# Interface edits in a minibinder against a Tahibacter TusA family sulfurtransferase

The starting design is a 74-residue minibinder that lays helices 1 and 4 against a sulfurtransferase of the TusA family from Tahibacter.

Target sequence: MSVRGEDYDILVDARGLVCPQPLRLLRGALRHAQPGATICLVADDPHALIDVTAHCQRVGHGLIGEETQGTALRLLIRKRSD

Starting binder sequence: MELIRLLLNIIARFFPTEEARRAVERVRRAARRAPPGGEGEVLRIMRRTAEGLRNPEERRFMLHAARVAHDFYQ

Folding the sequences together gives this model.
């Protein structure tokens, strides 16, 4: 699965931000997203990426793809469908 | 095994040193060989591999990633 810029509902651009800010931005987007919506997170702090990954796994959001983008990683996340 | 694979991809992307690359590949090989439900053994290998890393930042990061995966699969 590829995380291209064309296949998401919400973009969270967290490049240049460090932990805990990328997760805080993602959680804000998740609060307002509809169940099943897709969020693309772009981040270049590896600690923030670990935190995001742990959060999504703990809560049950899908981690449905990842792709490198320059110095950053793009994660495609699907909000759980509760 | 998808969470372990994602965490290894993060490590490989952000720590491209030869030592970290070898560490990631060791865990990737273990993951490829593991039977279904074999995450426990892969995680033991991941933790042991991380403990052997000489660079302290890489060691702390890979141990953190291993703890995240352990909490998920337990």
């Amino acid at each position: 699965m590829s995380v291209r810029g064309e296949d998401y509902d919400i973009l969270v651009d967290a490049r240049g931000l460090v932990c805990p800010q990328p997760l805080r931005l993602l959680r804000g987007a998740l609060r307002h997203a509809q169940p099943g919506a897709t969020i693309c997170l772009v981040a270049d702090d590896p600690h923030a990426l670990i935190d995001v990954t742990a959060h999504c796994q703990r809560v049950g959001h899908g981690l449905i793809g990842e792709e490198t983008q320059g110095t950053a990683l793009r994660l495609l996340i699907r909000k759980r469908s509760d | 095994m998808e969470l372990i694979r994602l965490l290894l991809n993060i490590i490989a992307r952000f720590f491209p040193t030869e030592e970290a690359r070898r560490a990631v590949e060791r865990v990737r090989r273990a993951a490829r060989r593991a039977p279904p439900g074999g995450e426990g053994e892969v995680l033991r290998i991941m933790r042991r591999t991380a403990e052997g890393l000489r660079n302290p930042e890489e060691r702390r990061f890979m141990l953190h990633a291993a703890r995240v995966a352990h909490d998920f699969y337990q």

All structures and binding effects here are computed predictions, with no experimental measurement behind them.

On binder helix 1, L3, L7 and I10 rest on target helix residues Q57, T53 and L49, respectively. Binder L6 meets target strand residues L63 and E66, and binder N9 hydrogen-bonds to that same glutamate. Binder R13 reaches target T68, G70 and T71, while binder F14 sits among target D44, P46, L49 and L73. On helix 4, F61 covers target P46, H47 and I50, and binder H64, V68 and F72 lie against target I50, A54 and Q57, respectively.

Every edit is to the binder. Each mutant is built from and compared with the parent, meaning the best design so far.

## 1. L3->I/L6->A

L3->I/L6->A ranks far worse than the starting design, which remains the parent. I3 keeps target Q57 and adds A54, but A6 gives up the leucine's packing on target L63 and E66 and only grazes T53. Lost reach to the target strand is a likely cause, although the edits are not separated.

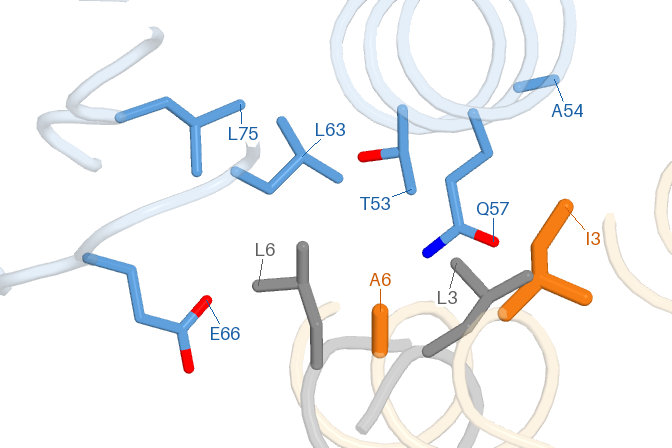
L3->I/L6->A near target T53, Q57, L63 and E66, with old side chains gray, new ones orange and target residues blue. Only one of the repeated predictions is pictured each time, with dashes for its possible hydrogen bonds; only those that persist from model to model count as bonds in the text.

## 2. L6->Y/H64->R

L6->Y/H64->R ranks better and becomes the parent. Y6 retains target L63 and E66, adds T53 and hydrogen-bonds to the L63 backbone. On helix 4, R64 trades the histidine's packing on target I50 for a salt bridge with D51 and a hydrogen bond to the H47 backbone. Either edit could help: tyrosine combines a broad ring with a polar tip, and arginine complements an acidic neighbor.

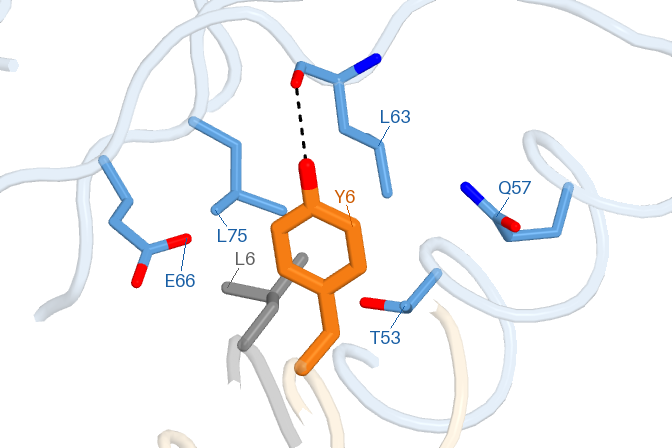
L6->Y beside target T53, L63 and E66.

## 3. Y6->L/F61->Y

With Y6->L/F61->Y, the design ranks worse. L6 lies against target T53, Q57 and L63 but lacks the tyrosine's backbone hydrogen bond and E66 contact. Y61 covers target P46, H47 and I50 just as phenylalanine does, which points to position 6 as the more probable source of the decline.

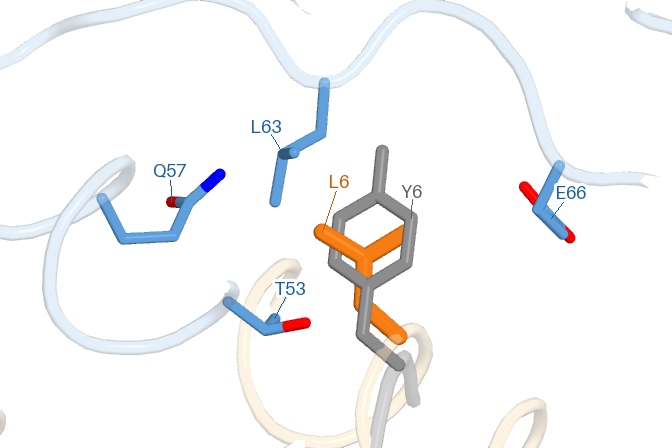
Y6->L with target T53, Q57, L63 and E66.

## 4. Y6->V/A65->W

The Y6->V/A65->W mutant ranks far worse. V6 loses the tyrosine's packing and hydrogen bond, merely brushing target E66 and L75. On helix 4, W65 presses on target I50 and T53, where alanine scarcely reaches I50. Valine appears too short to span the gap to the strand, and the bulky tryptophan may carry its own cost.

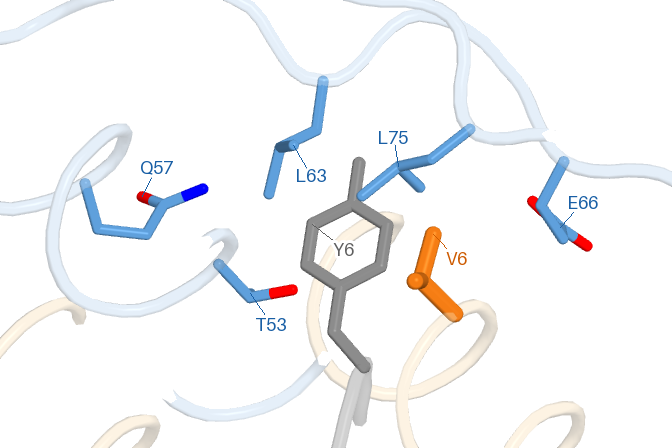
Y6->V near target T53, L63, E66 and L75.

## 5. L3->F/F61->L

L3->F/F61->L ranks worse than the parent. Both positions keep their partners: target T53 and Q57 for F3, and target P46, H47 and I50 for L61. Binder Y6, however, loses its hydrogen bond to target L63 and its contact with E66. The altered side-chain shapes may shift how the helices sit.

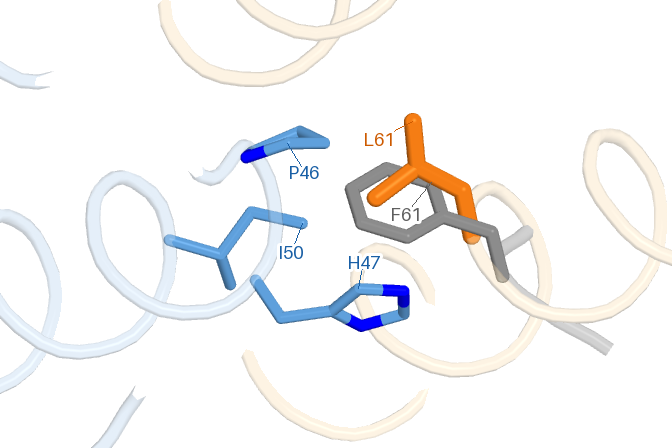
F61->L against target P46, H47 and I50.

## 6. F14->R/F61->Y

Combining edits as F14->R/F61->Y gives a far worse ranking. F14 fits among target D44, P46, L49 and L73, whereas R14 hardly meets P46. Y61 gains a hydrogen bond to the target P46 backbone and stays on P46 and I50, but leaves H47. A flexible, charged side chain probably suits the largely nonpolar site at position 14 poorly.

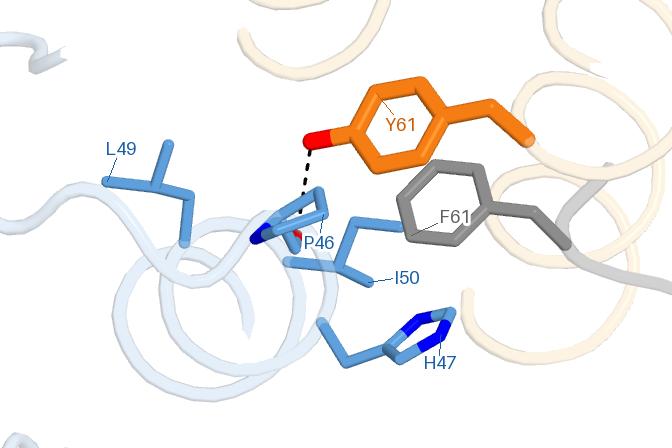
F61->Y beside target P46, H47, L49 and I50.

## 7. I10->F/F14->V

I10->F/F14->V ranks worse. F10 keeps target L49 and exchanges P46 for T53 and E66, while V14 retains only target P46. Binder Y6 and N9 also lose their hydrogen bonds to the target strand. A ring placed a turn earlier on helix 1 seems unable to substitute for the one at position 14.

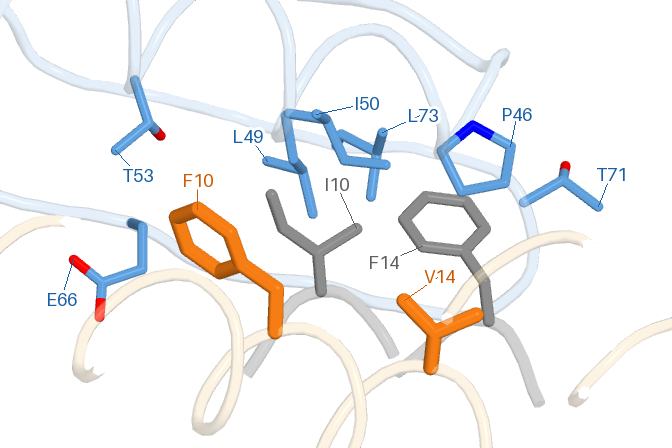
I10->F/F14->V among target P46, L49, T53, E66 and L73.

## 8. E2->Q/A65->I

The design carrying E2->Q/A65->I ranks far worse. E2 rests on target Q57, but Q2 finds no lasting partner. I65 packs more fully than alanine on target I50, while binder L7 and V68 lose their hold on that residue. The branched side chain may crowd out its neighbors, though the position 2 edit could also contribute.

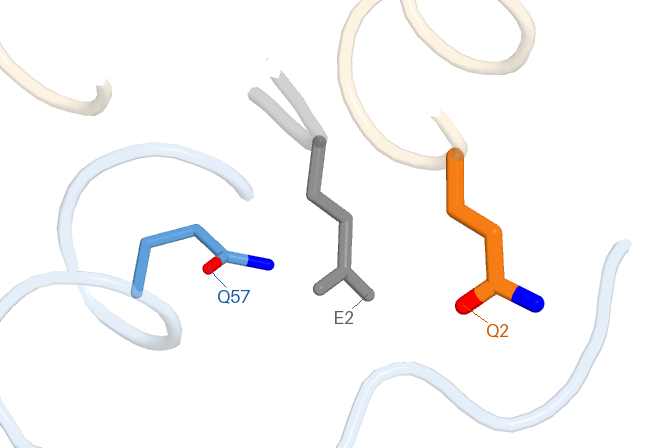
E2->Q near target Q57.

## 9. L7->N/F14->L

L7->N/F14->L also ranks far worse. N7 stays on target I50 and adds a hydrogen bond to T53, but L14 keeps only target P46, losing D44, L49 and L73. Leucine apparently cannot fill the ring's place, and burying a polar asparagine may cost more than its hydrogen bond returns.

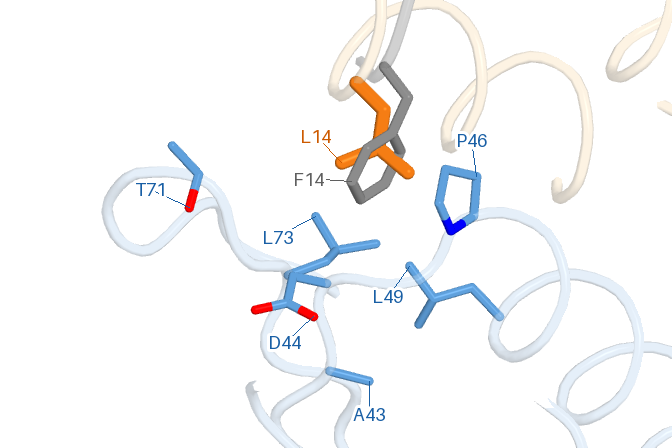
F14->L with target D44, P46, L49 and L73.

## 10. F61->Y/V68->T

F61->Y/V68->T ranks about level with the parent and is not carried forward. Y61 holds target P46 and H47 but releases I50. Binder T68 touches target I50 as the similarly shaped valine does. The edits may each be nearly neutral, or their effects may cancel.

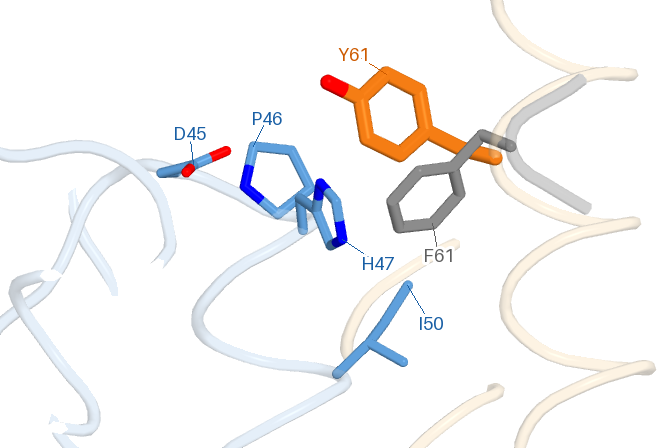
F61->Y near target D45, P46, H47 and I50.

## 11. F61->Y/R64->H

The F61->Y/R64->H mutant ranks better and takes over as parent, retaining Y6. Y61 again sits on target P46 and H47 and leaves I50. The restored H64 gives up the arginine's salt bridge but hydrogen-bonds to target H47 and D51 and packs against H47 and I50. Binder I10 and A65 also settle onto target I50.

Because no earlier mutant with Y61 and R64 improves on its parent, the compact histidine may be the better neighbor for this tyrosine. Each of those mutants carries another edit, so the inference is tentative.

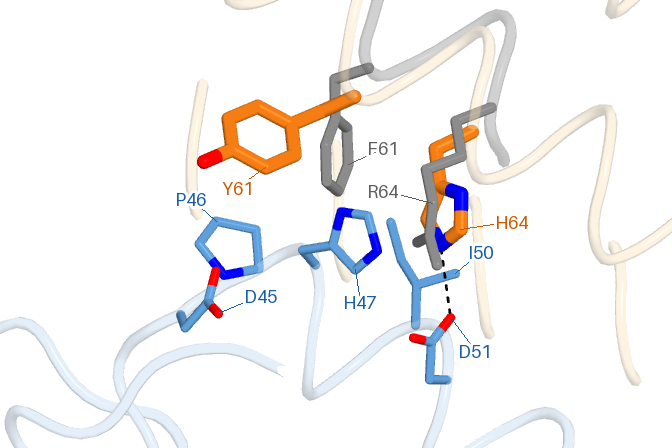
F61->Y/R64->H beside target P46, H47, I50 and D51.

## 12. E2->D/Y61->F

E2->D/Y61->F ranks far worse than the new parent. Position 2 only skims target Q57 with either acid. F61 regains target I50, while binder H64 loses its hydrogen bond and packing with target H47. This fits the idea that Y61 helps position H64, although aspartate, a poorer helix former than glutamate, may share the blame.

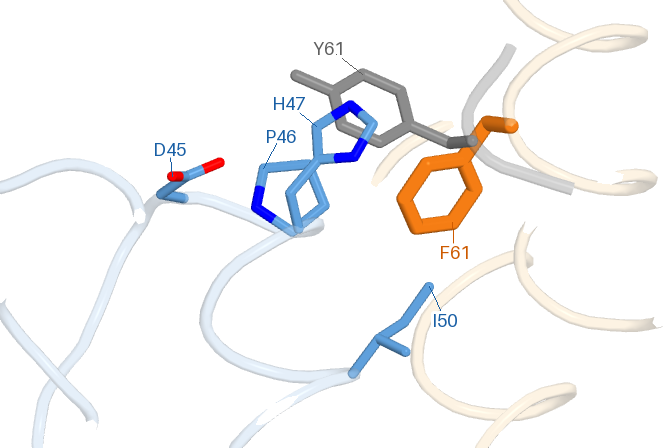
Y61->F with target P46, H47 and I50.

## 13. N9->S/A65->V

A far worse ranking follows from N9->S/A65->V. S9 loses the asparagine's marginal contact with target E66, and V65 meets target I50 as alanine does. Elsewhere, binder I10 comes off target L49 and I50, and binder Y61 off target H47. Extra bulk at position 65 may disturb the surrounding fit, though its effect is not isolated.

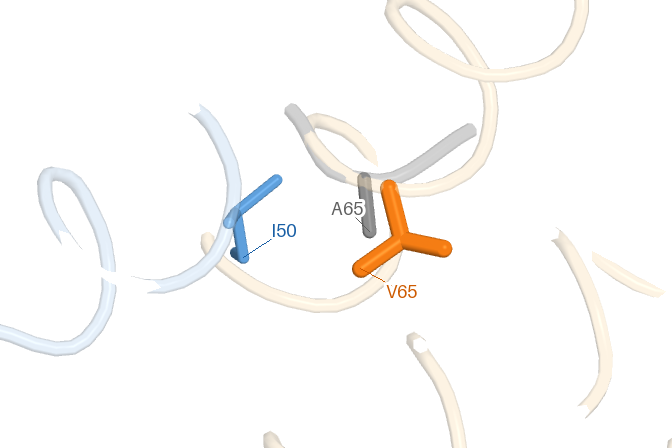
A65->V beside target I50.

## 14. I10->M/V68->A

I10->M/V68->A ranks worse. M10 keeps target L49 but moves from I50 to T53, and A68 trades the valine's packing on target I50 for glancing contact with I50 and A54. Binder A65 loses its packing there too, so thinner coverage of this nonpolar target residue is a plausible explanation.

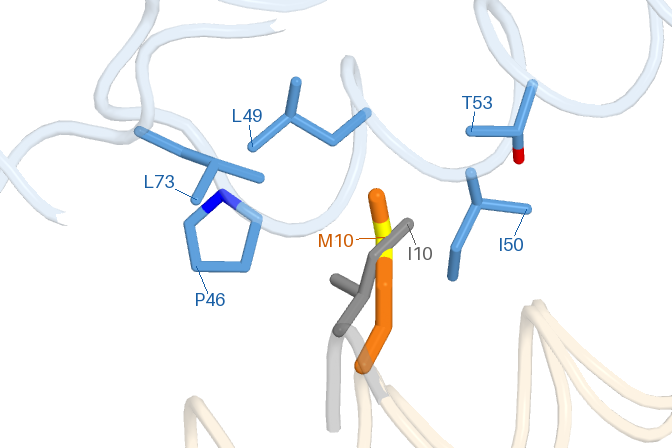
I10->M near target L49, I50 and T53.

## 15. E2->H/F72->A

E2->H/F72->A leaves the ranking essentially unchanged, and the parent stays. H2 hydrogen-bonds to the target L63 backbone, replacing a faint contact with Q57. On helix 4, A72 keeps target Q57 but loses R58. Either the F72 ring contributes little, or new contacts, including those of binder Y6 with target G65 and E66, offset its removal.

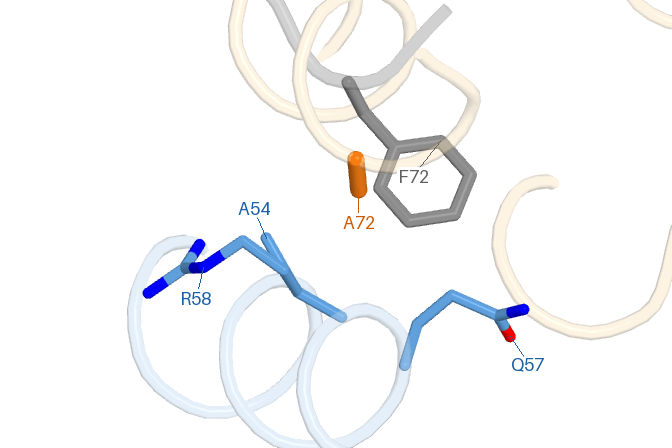
F72->A with target A54, Q57 and R58.

## 16. L3->A/F72->Y

With L3->A/F72->Y, the design ranks far worse. A3 loses target T53 and A54, and Y72 loses target R58, leaving both on Q57 alone. Since the previous mutant tolerates losing target R58, the missing leucine packing is the likelier cause, although the added hydroxyl cannot be cleared.

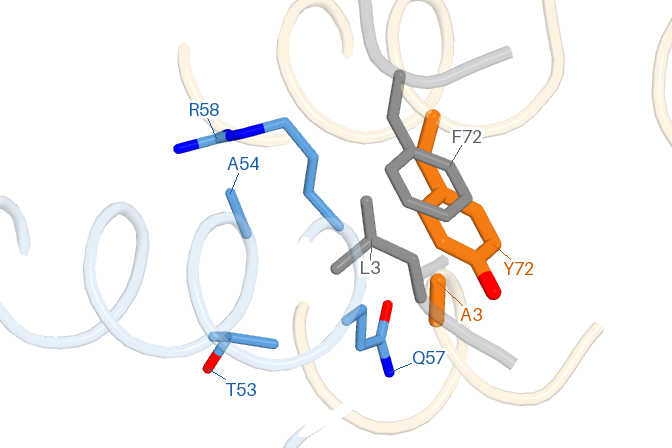
L3->A/F72->Y along target T53, A54, Q57 and R58.

## 17. E2->D/V68->I

E2->D/V68->I ranks far worse. D2 grazes target M1 instead of Q57, and I68 adds target A54 to the valine's I50 contact. Helix 1 changes partners: binder Y6 gains contacts, but binder L3 and L7 leave target T53, and L7 also leaves target I50. The larger isoleucine may displace the helix, or aspartate, shared with mutant 12, may itself be unfavorable.

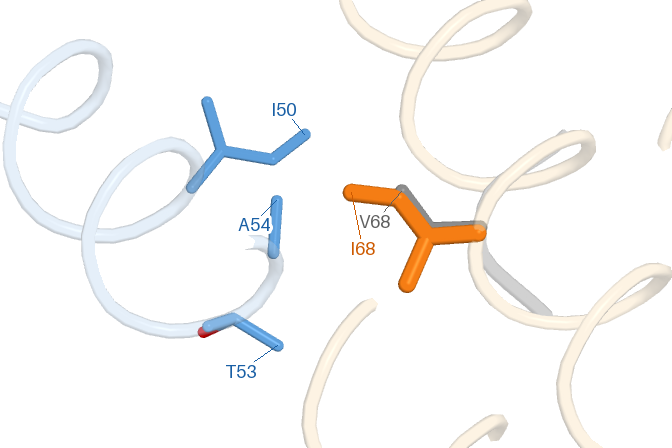
V68->I near target I50, T53 and A54, with the old binder laid onto the new pose.

## The best design

Mutant 11 is the best overall. It ranks far better than the starting design, and its interface is predicted with confidence. Its net edits are L6->Y/F61->Y, since position 64 returns to histidine.

Final binder sequence: MELIRYLLNIIARFFPTEEARRAVERVRRAARRAPPGGEGEVLRIMRRTAEGLRNPEERRYMLHAARVAHDFYQ

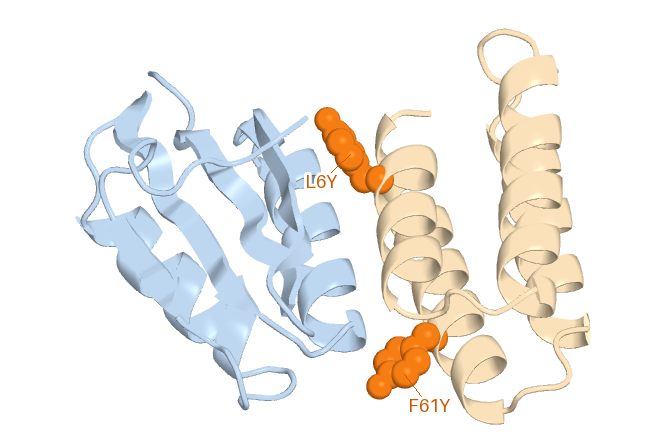
The final complex, with the target pale blue, the binder pale orange and the side chains changed by L6->Y/F61->Y as orange spheres.

## What this target wants from a binder

Because the edits come in pairs, preferences at single positions are inferences. The predictions favor nonpolar coverage of the target helix from L49 to Q57, supplied by binder L3, L7 and I10, with a small A65 and a medium-sized V68 closing around target I50. They also favor phenylalanine at binder position 14, among target D44, P46, L49 and L73, and tyrosine at position 6, spanning from the target helix to L63. On helix 4, the preferred pairing is Y61 on target P46 and H47, with binder H64 hydrogen-bonding to target H47 and D51. Binder position 72 appears less demanding.

Predicted binding suffers in mutants that shorten positions 3 or 6, replace the F14 ring, make position 7 polar, swap out I10, enlarge A65 or put aspartate at position 2. New contacts at an edited site often come with losses nearby, so the predictions favor side chains that fit while leaving their neighbors in place.